The target is an EthD domain-containing protein from Actinomycetota. Its sequence: MADRLMLVFTNPIQGQDEAFNDWYDTRHVVDVLNVPGVVAVQRYDLAPMTLPDGDAAPAELPPPAHRYLAVYELADDPDSVMNEFLSRAADGRLPLSETLDLTSISMTTWSARGERTTVT

The site comprises the end of a helix, the long loop after it, the start of a strand and a residue from a separate loop. An 85-residue minibinder faces it with its first and third helices. Starting sequence: NKEEIKENVKKFIKMVKRQLRQRFERVKGGGGDDEEFAPELVLDIAEEFLEFVSDDDGDPDDFSKFAADVIPALFLLIQFIRRSQ

This is the structural model for those sequences.
Amino acid sequence: MADRLMLVFTNPIQGQDEAFNDWYDTRHVVDVLNVPGVVAVQRYDLAPMTLPDGDAAPAELPPPAHRYLAVYELADDPDSVMNEFLSRAADGRLPLSETLDLTSISMTTWSARGERTTVT
Amino acid sequence: NKEEIKENVKKFIKMVKRQLRQRFERVKGGGGDDEEFAPELVLDIAEEFLEFVSDDDGDPDDFSKFAADVIPALFLLIQFIRRSQ
Repeated sequence: MADRLMLVFTNPIQGQDEAFNDWYDTRHVVDVLNVPGVVAVQRYDLAPMTLPDGDAAPAELPPPAHRYLAVYELADDPDSVMNEFLSRAADGRLPLSETLDLTSISMTTWSARGERTTVT
Repeated sequence: NKEEIKENVKKFIKMVKRQLRQRFERVKGGGGDDEEFAPELVLDIAEEFLEFVSDDDGDPDDFSKFAADVIPALFLLIQFIRRSQ
């Protein structure tokens, strides 16, 4: 996994998951991969957390705010990638679907902390 | 070209207006002050300014940069409206 990531948390407009995912998987991923500095993407569905041994955690966790996540691996400066993404959204090379809830998007950039640790 | 970029940004503004109106209606009666900050007024101003800048005979690349700045400004407006709810 690259040293720099962009995490994009999204929701579809209520009741439009199928159309949202179809657009995302068949159009949006391709458009974002064309942005210079984006080298890979992995989408994730929310995986609800289940405590394995009953009620060991008495405090309730806040409910998750998003059902979908896209993790983009970046090979360039995150600001440059973001500016090009926005430019392409404006000029039509990266159209956004009406099934995307714009009011709940969370988009952040991340840098690796230290070296990657593995068991292998 | 400027006209295609302008139309794409207008489509984005329309999408934001629709979604913010739907959010406002779900909160229904959350406060009269929400109507004073109605997303349509702010977005109408943004659209009018987009038309003004697009009529300038300047460099199309400058217009493209301006149009790209509108999109993050709209996300900031969305966040402000959410916090006002």

The target's helix offers Leu86, Ala89, Ala90 and Asp91, while its long loop mixes nonpolar Leu96, Leu102 and Ile105 with polar Glu98 and Thr103. All structures here are computer models, and every outcome is predicted from them rather than measured. Each variant is made from the incumbent, the best design so far, and compared with it.

## Variant 1: F75W

What happens when F75W enlarges an aromatic side chain on the binder's third helix?

Prediction: The mutation is expected to be damaging. Phe75 rests against the target's Leu102 and Ile105, whereas tryptophan keeps only Ile105. Binder Met15 gains contact with target Leu96, but the larger ring seems a poorer fit for this patch.

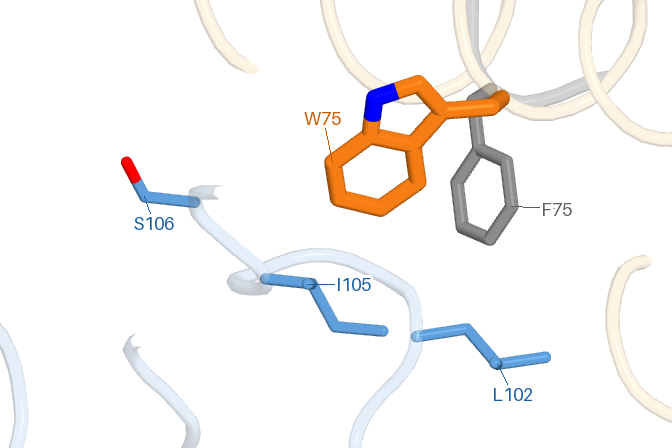
F75W, with the old side chain in gray, the new in orange, and target Leu102, Ile105 and Ser106 in blue. Here and below, any dashes link polar atoms that lie close in one sampled model; some don't hold up in repeat predictions, and the text doesn't count them.

## Variant 2: F12I and D56S

How does the binder fare with F12I in its first helix and D56S in a loop?

Prediction: Computed affinity increases, and both mutations are carried forward. Phe12 lies against target Leu96 and Leu102, while the smaller isoleucine only grazes these and Ala89. Leu102 now meets binder Val16 and loses its packing with Gln19, Phe75 and Ile78. Position 56 has no lasting target contact in either form. Removing the ring may let the surfaces settle differently, but neither mutation can be credited alone.

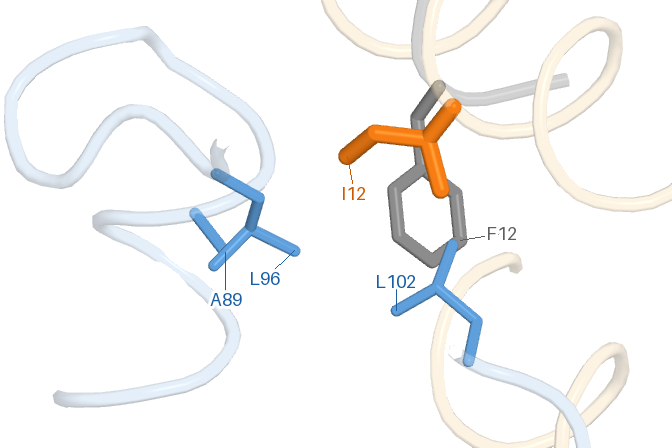
F12I beside target Ala89, Leu96 and Leu102.

## Variant 3: I71L

Does it matter if I71L moves a side-chain branch on the binder's third helix?

Prediction: Modelled affinity decreases. Ile71 contacts target Leu86, and leucine adds Ala89 and Ala90, but binder Phe75 loses target Ile105. Extra contact with the target's helix may come at the expense of the fit along its loop.

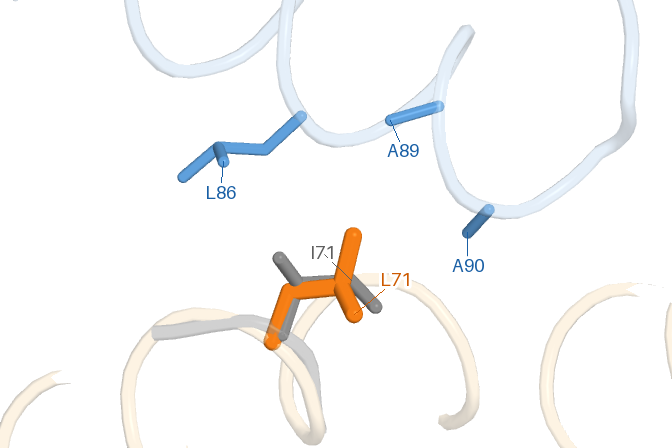
I71L with target Leu86, Ala89 and Ala90.

## Variant 4: V16W and Q19W

What follows when V16W and Q19W put two tryptophans on the first helix?

Prediction: The pair is expected to be severely damaging. In the incumbent, Val16 touches target Leu102, and Gln19 lies against Ile13 and Asp101 while hydrogen-bonding to the backbone of Leu100 and Leu102. The variant cannot be placed reliably on the target. Crowding and loss of the glutamine amide are plausible causes.

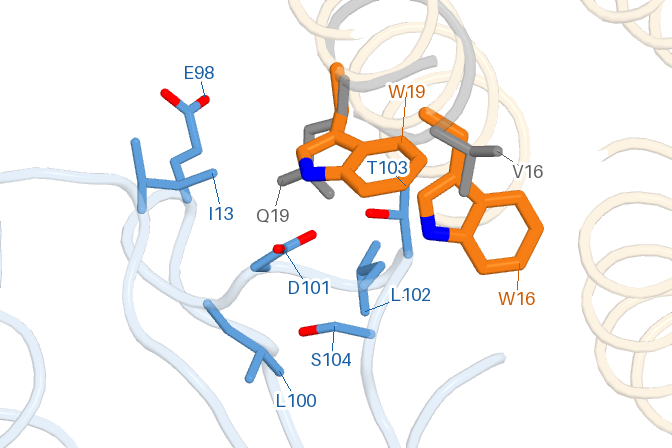
V16W and Q19W laid onto the incumbent's pose, near target Ile13, Leu100, Asp101 and Leu102.

## Variant 5: D59T and F63Q

What is the effect of D59T in a binder loop together with F63Q in the third helix?

Prediction: Computed affinity decreases sharply. Neither position engages the target steadily before or after, so the contacts offer no explanation. Phe63 might support the binder's own fold in a way that polar glutamine cannot.

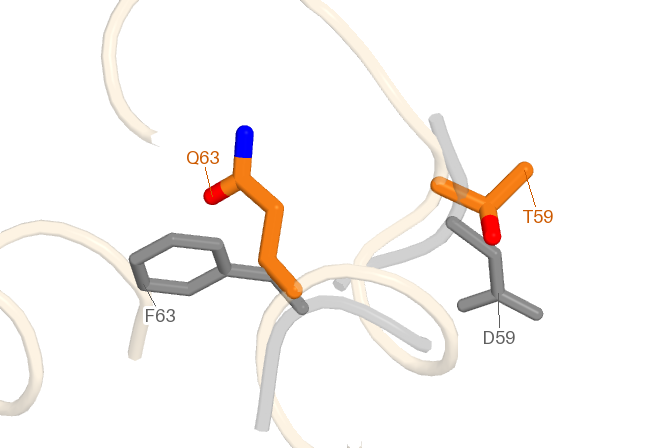
D59T and F63Q, with no target residue near enough to draw.

## Variant 6: S64L

S64L exchanges a small polar side chain on the third helix for a larger nonpolar one. What results?

Prediction: The mutation is expected to be advantageous, and it joins the incumbent. Serine makes no sustained target contact, but leucine reaches Ala90 and Asp91, probably extending the nonpolar cover over the target's helix. Binder Ala68 shifts from target Ser87 to Leu86, while binder Ile12 and Ile71 pick up Leu96 and Ala89, respectively.

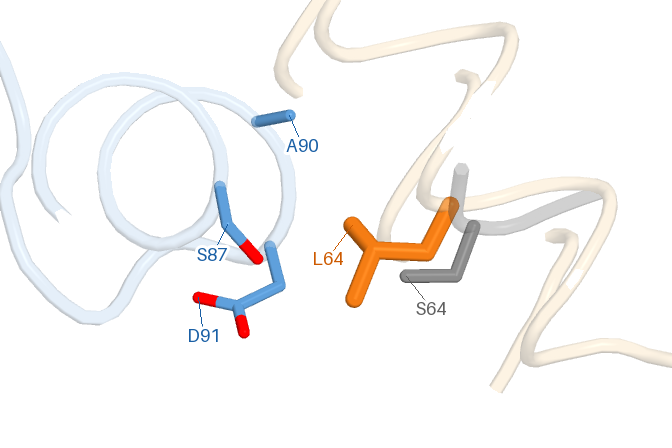
S64L beside target Ser87, Ala90 and Asp91.

## Variant 7: N8Q and F75W

How does lengthening a first-helix amide with N8Q combine with F75W?

Prediction: Modelled affinity decreases. Asn8 hydrogen-bonds to the backbone of target Ala90 and Asp91, whereas glutamine simply leans on Gly92. Trp75 trades packing against target Leu102 and Ile105 for a hydrogen bond to the Ile105 backbone, and binder Ile12 loses Leu96. Since F75W is unfavorable in variant 1, the share due to N8Q is unclear.

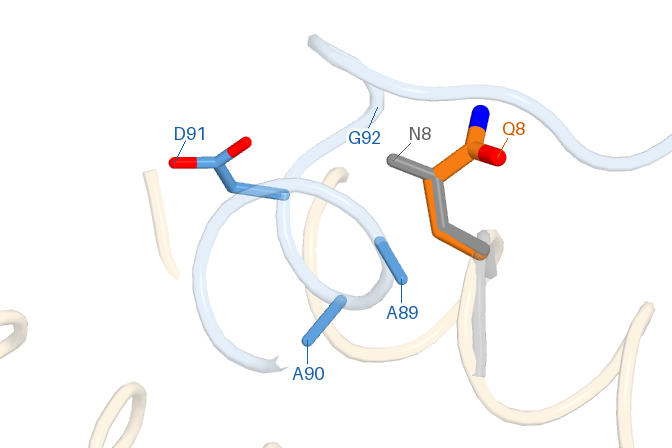
N8Q with target Ala89, Ala90, Asp91 and Gly92.

## Variant 8: L50V and R82Q

What do L50V in the second helix and R82Q near the binder's end do together?

Prediction: They are tolerated, with computed affinity about level, so the incumbent stays. Position 50 has no steady target partner either way. Arg82 only brushes target Thr103 and Ser104, while glutamine hydrogen-bonds to the Thr103 backbone. Binder Leu64 gains target Ser87, but both it and Asn8 lose Ala90, so gains and losses may cancel.

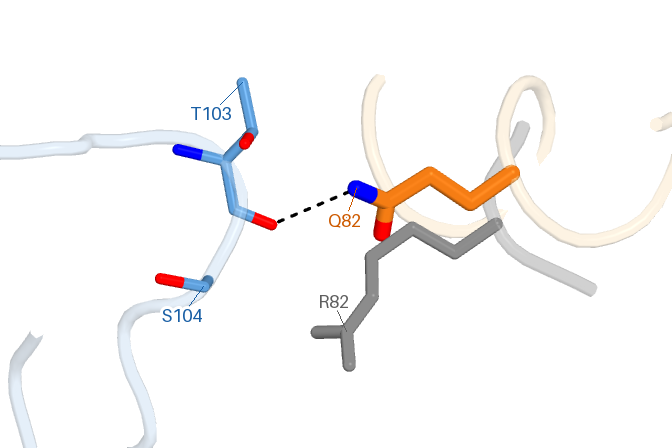
R82Q near target Thr103 and Ser104.

## Variant 9: F24L and R82Q

What if R82Q is paired instead with F24L in the first helix?

Prediction: A large decrease in affinity is expected. Gln82 replaces arginine's glancing contacts with hydrogen bonds to the backbone of target Ser104 and Ile105, and its third-helix neighbors also gain contacts. The first helix, however, loses Ile12's packing with target Leu96, Arg18's salt bridge to Glu98 and Arg23's hydrogen bond to Thr103. Neither residue at position 24 holds the target. The binder may be shifting toward one helix at the other's expense.

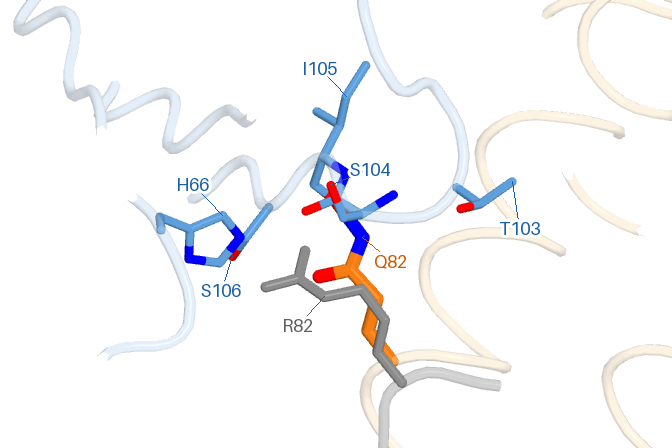
R82Q, with the old binder laid onto the new pose, near target Thr103, Ser104, Ile105 and Ser106.

## Variant 10: A67G and I71L

How does the design respond to A67G and I71L, a turn apart on the third helix?

Prediction: Modelled affinity decreases steeply. Position 67 skims target Ala90 as either residue. Leu71 keeps target Leu86 but gives up Ala89 and Ala90; binder Asn8 and Leu64 also lose Ala90, and Phe75 again loses Ile105. Glycine may loosen the helix here, compounding an already unfavorable leucine.

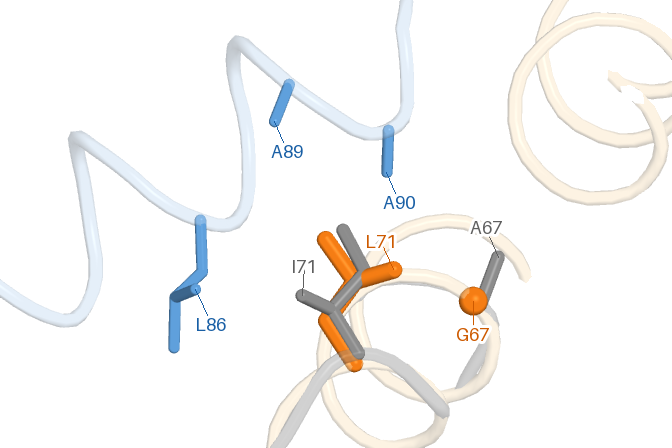
A67G and I71L facing target Leu86, Ala89 and Ala90.

## Variant 11: N8M and M15N

What comes of swapping two first-helix side chains through N8M and M15N?

Prediction: The swap is expected to be highly damaging, and no dependable bound arrangement emerges. Methionine cannot reproduce Asn8's hydrogen bonds to the backbone of target Ala90 and Asp91. Asparagine is shorter and more polar than Met15, which lies along target Glu98 and Leu102. Either mismatch could be responsible.

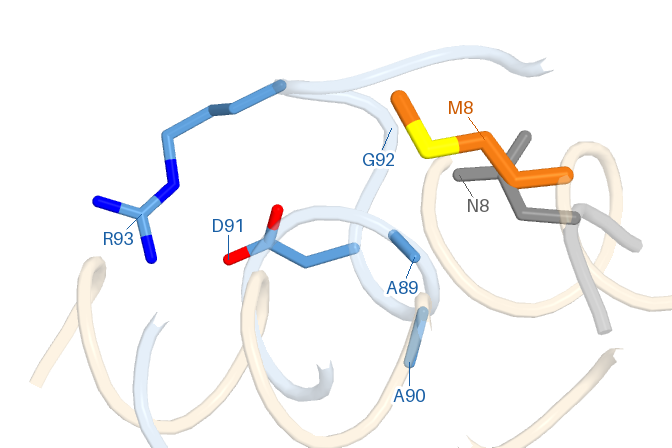
N8M laid onto the incumbent's pose, beside target Ala89 through Arg93.

## Variant 12: F75K

What happens when F75K replaces the ring with a flexible, charged side chain?

Prediction: Computed affinity decreases greatly, and the binder's placement becomes uncertain. Phe75 covers target Leu102 and Ile105, whose nonpolar side chains would probably offer lysine's charge nothing in return for shedding water.

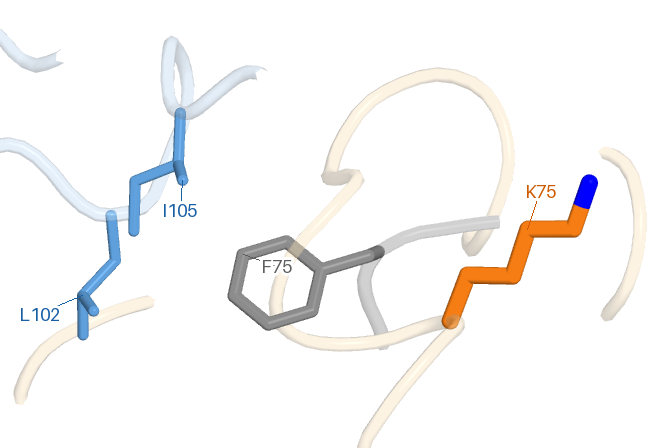
F75K with target Leu102 and Ile105.

## Variant 13: N8H and F75L

How do N8H and F75L compare with the incumbent's residues?

Prediction: The pair is expected to be tolerated, with no clear gain, and is not kept. His8 rests on target Asp91 and Gly92 in place of asparagine's backbone hydrogen bonds. Leu75 retains only light contact with target Leu102 and Ile105. A new hydrogen bond from binder Arg82 to the Thr103 backbone may compensate.

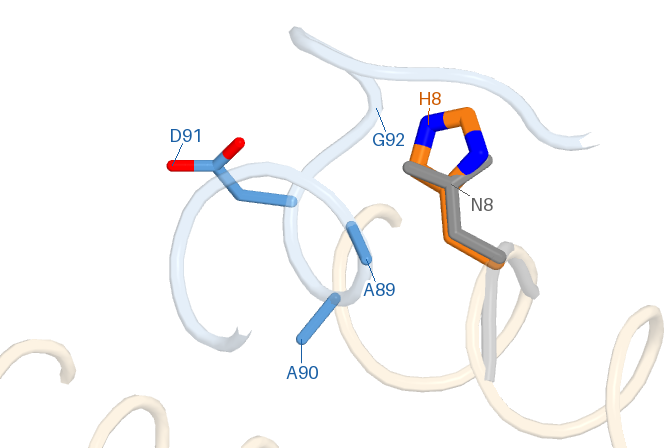
N8H beside target Ala89, Ala90, Asp91 and Gly92.

## Variant 14: R82Q

What does R82Q do by itself?

Prediction: Alone, it is modelled as strongly damaging. Glutamine packs against target Thr103 and bonds to its backbone, where arginine hardly reaches. Although binder Phe75 gains target Leu86, Ala68 loses it, and Leu64 leaves Ala90 and Asp91. The local gain may disturb distant packing, though the contacts do not reveal why adding L50V makes this mutation tolerable.

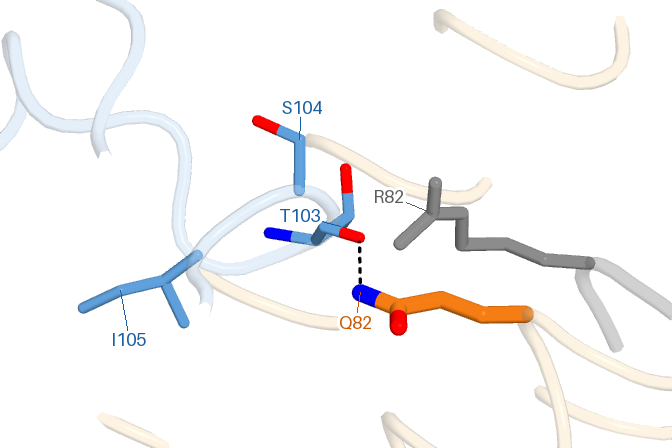
R82Q with target Thr103, Ser104 and Ile105.

## Variant 15: I5Q

What is the effect of making the start of the first helix more polar with I5Q?

Prediction: Expected affinity decreases markedly. Both side chains touch target Asp91. Binder Ala68 loses target Leu86, while Gln79 bonds to the Ile105 backbone and Arg82 meets Ser104. These shifts hardly explain so large an effect, but isoleucine may seal the interface edge better than an amide.

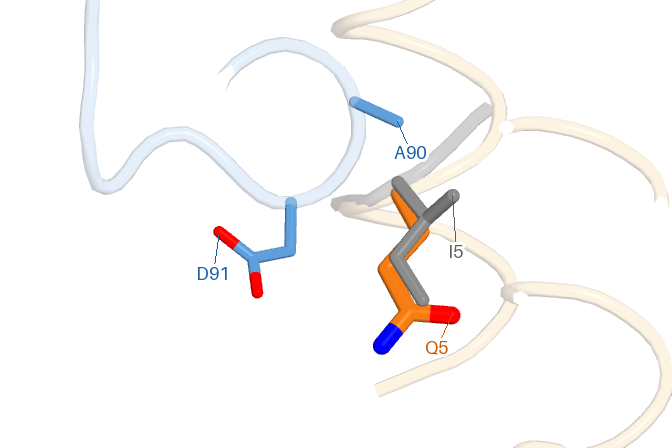
I5Q near target Ala90 and Asp91.

## Variant 16: P72G and I81M

What results from P72G and I81M, both in the third helix?

Prediction: Computed affinity increases, and both mutations are kept. Pro72 presses against target Leu86, which glycine scarcely reaches, and position 81 has no stable target contact in either form. Binder Phe75 moves from target Ile105 to Leu86, Ile78 gains Leu102 and Arg82 gains Ser104, while Val16 loses Leu102 and Asn8 its bond to Asp91. Removing a rigid proline may let the helix reseat, but I81M could also contribute.

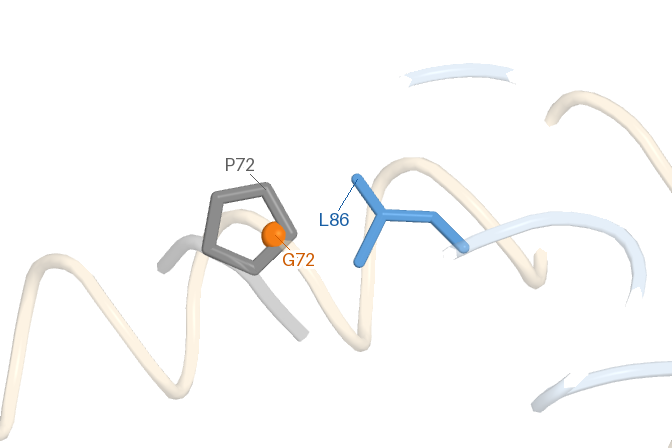
P72G beside target Leu86.

## What the target wants

The best design is variant 16, which carries F12I, D56S, S64L, P72G and I81M. Its predicted affinity is far above that of the start, and its interface is modelled with confidence. Final sequence: NKEEIKENVKKIIKMVKRQLRQRFERVKGGGGDDEEFAPELVLDIAEEFLEFVSDSDGDPDDFLKFAADVIGALFLLIQFMRRSQ

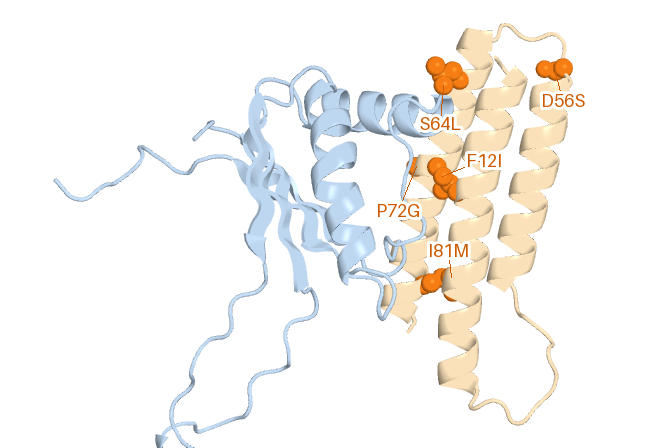
The final complex, with the target in pale blue, the binder in pale orange and side chains that differ from the start as orange spheres.

The predictions favor nonpolar cover over the target's helix from Leu86 to Asp91, supplied by binder Ile5, Val9, Leu64, Ala68, Ile71 and Phe75. Leucine at 64 is the only gain isolated by a single mutation. Isoleucine is preferred to glutamine at 5 and to leucine at 71, and position 75 suits a nonpolar side chain no larger than phenylalanine.

Along the target's loop, the favored design mixes packing with polar contacts. Binder Met15 and Ile78 cover target Leu102, Arg18 pairs with Glu98, and Leu20 and Arg23 meet Thr103. Binder Gln19 and Arg82 hydrogen-bond to the loop's backbone, as Asn8 does to the helix's. Smaller residues at binder positions 12 and 72 also appear favorable, though each arrives with a second mutation.

The predictions argue against tryptophan or lysine at 75, paired tryptophans at 16 and 19, swapping residues 8 and 15, and glutamine alone at 82. They also suggest caution with binder Phe24 and Phe63, despite their lack of steady target contact. Overall, they favor keeping both binder helices seated over adding a local contact that costs others.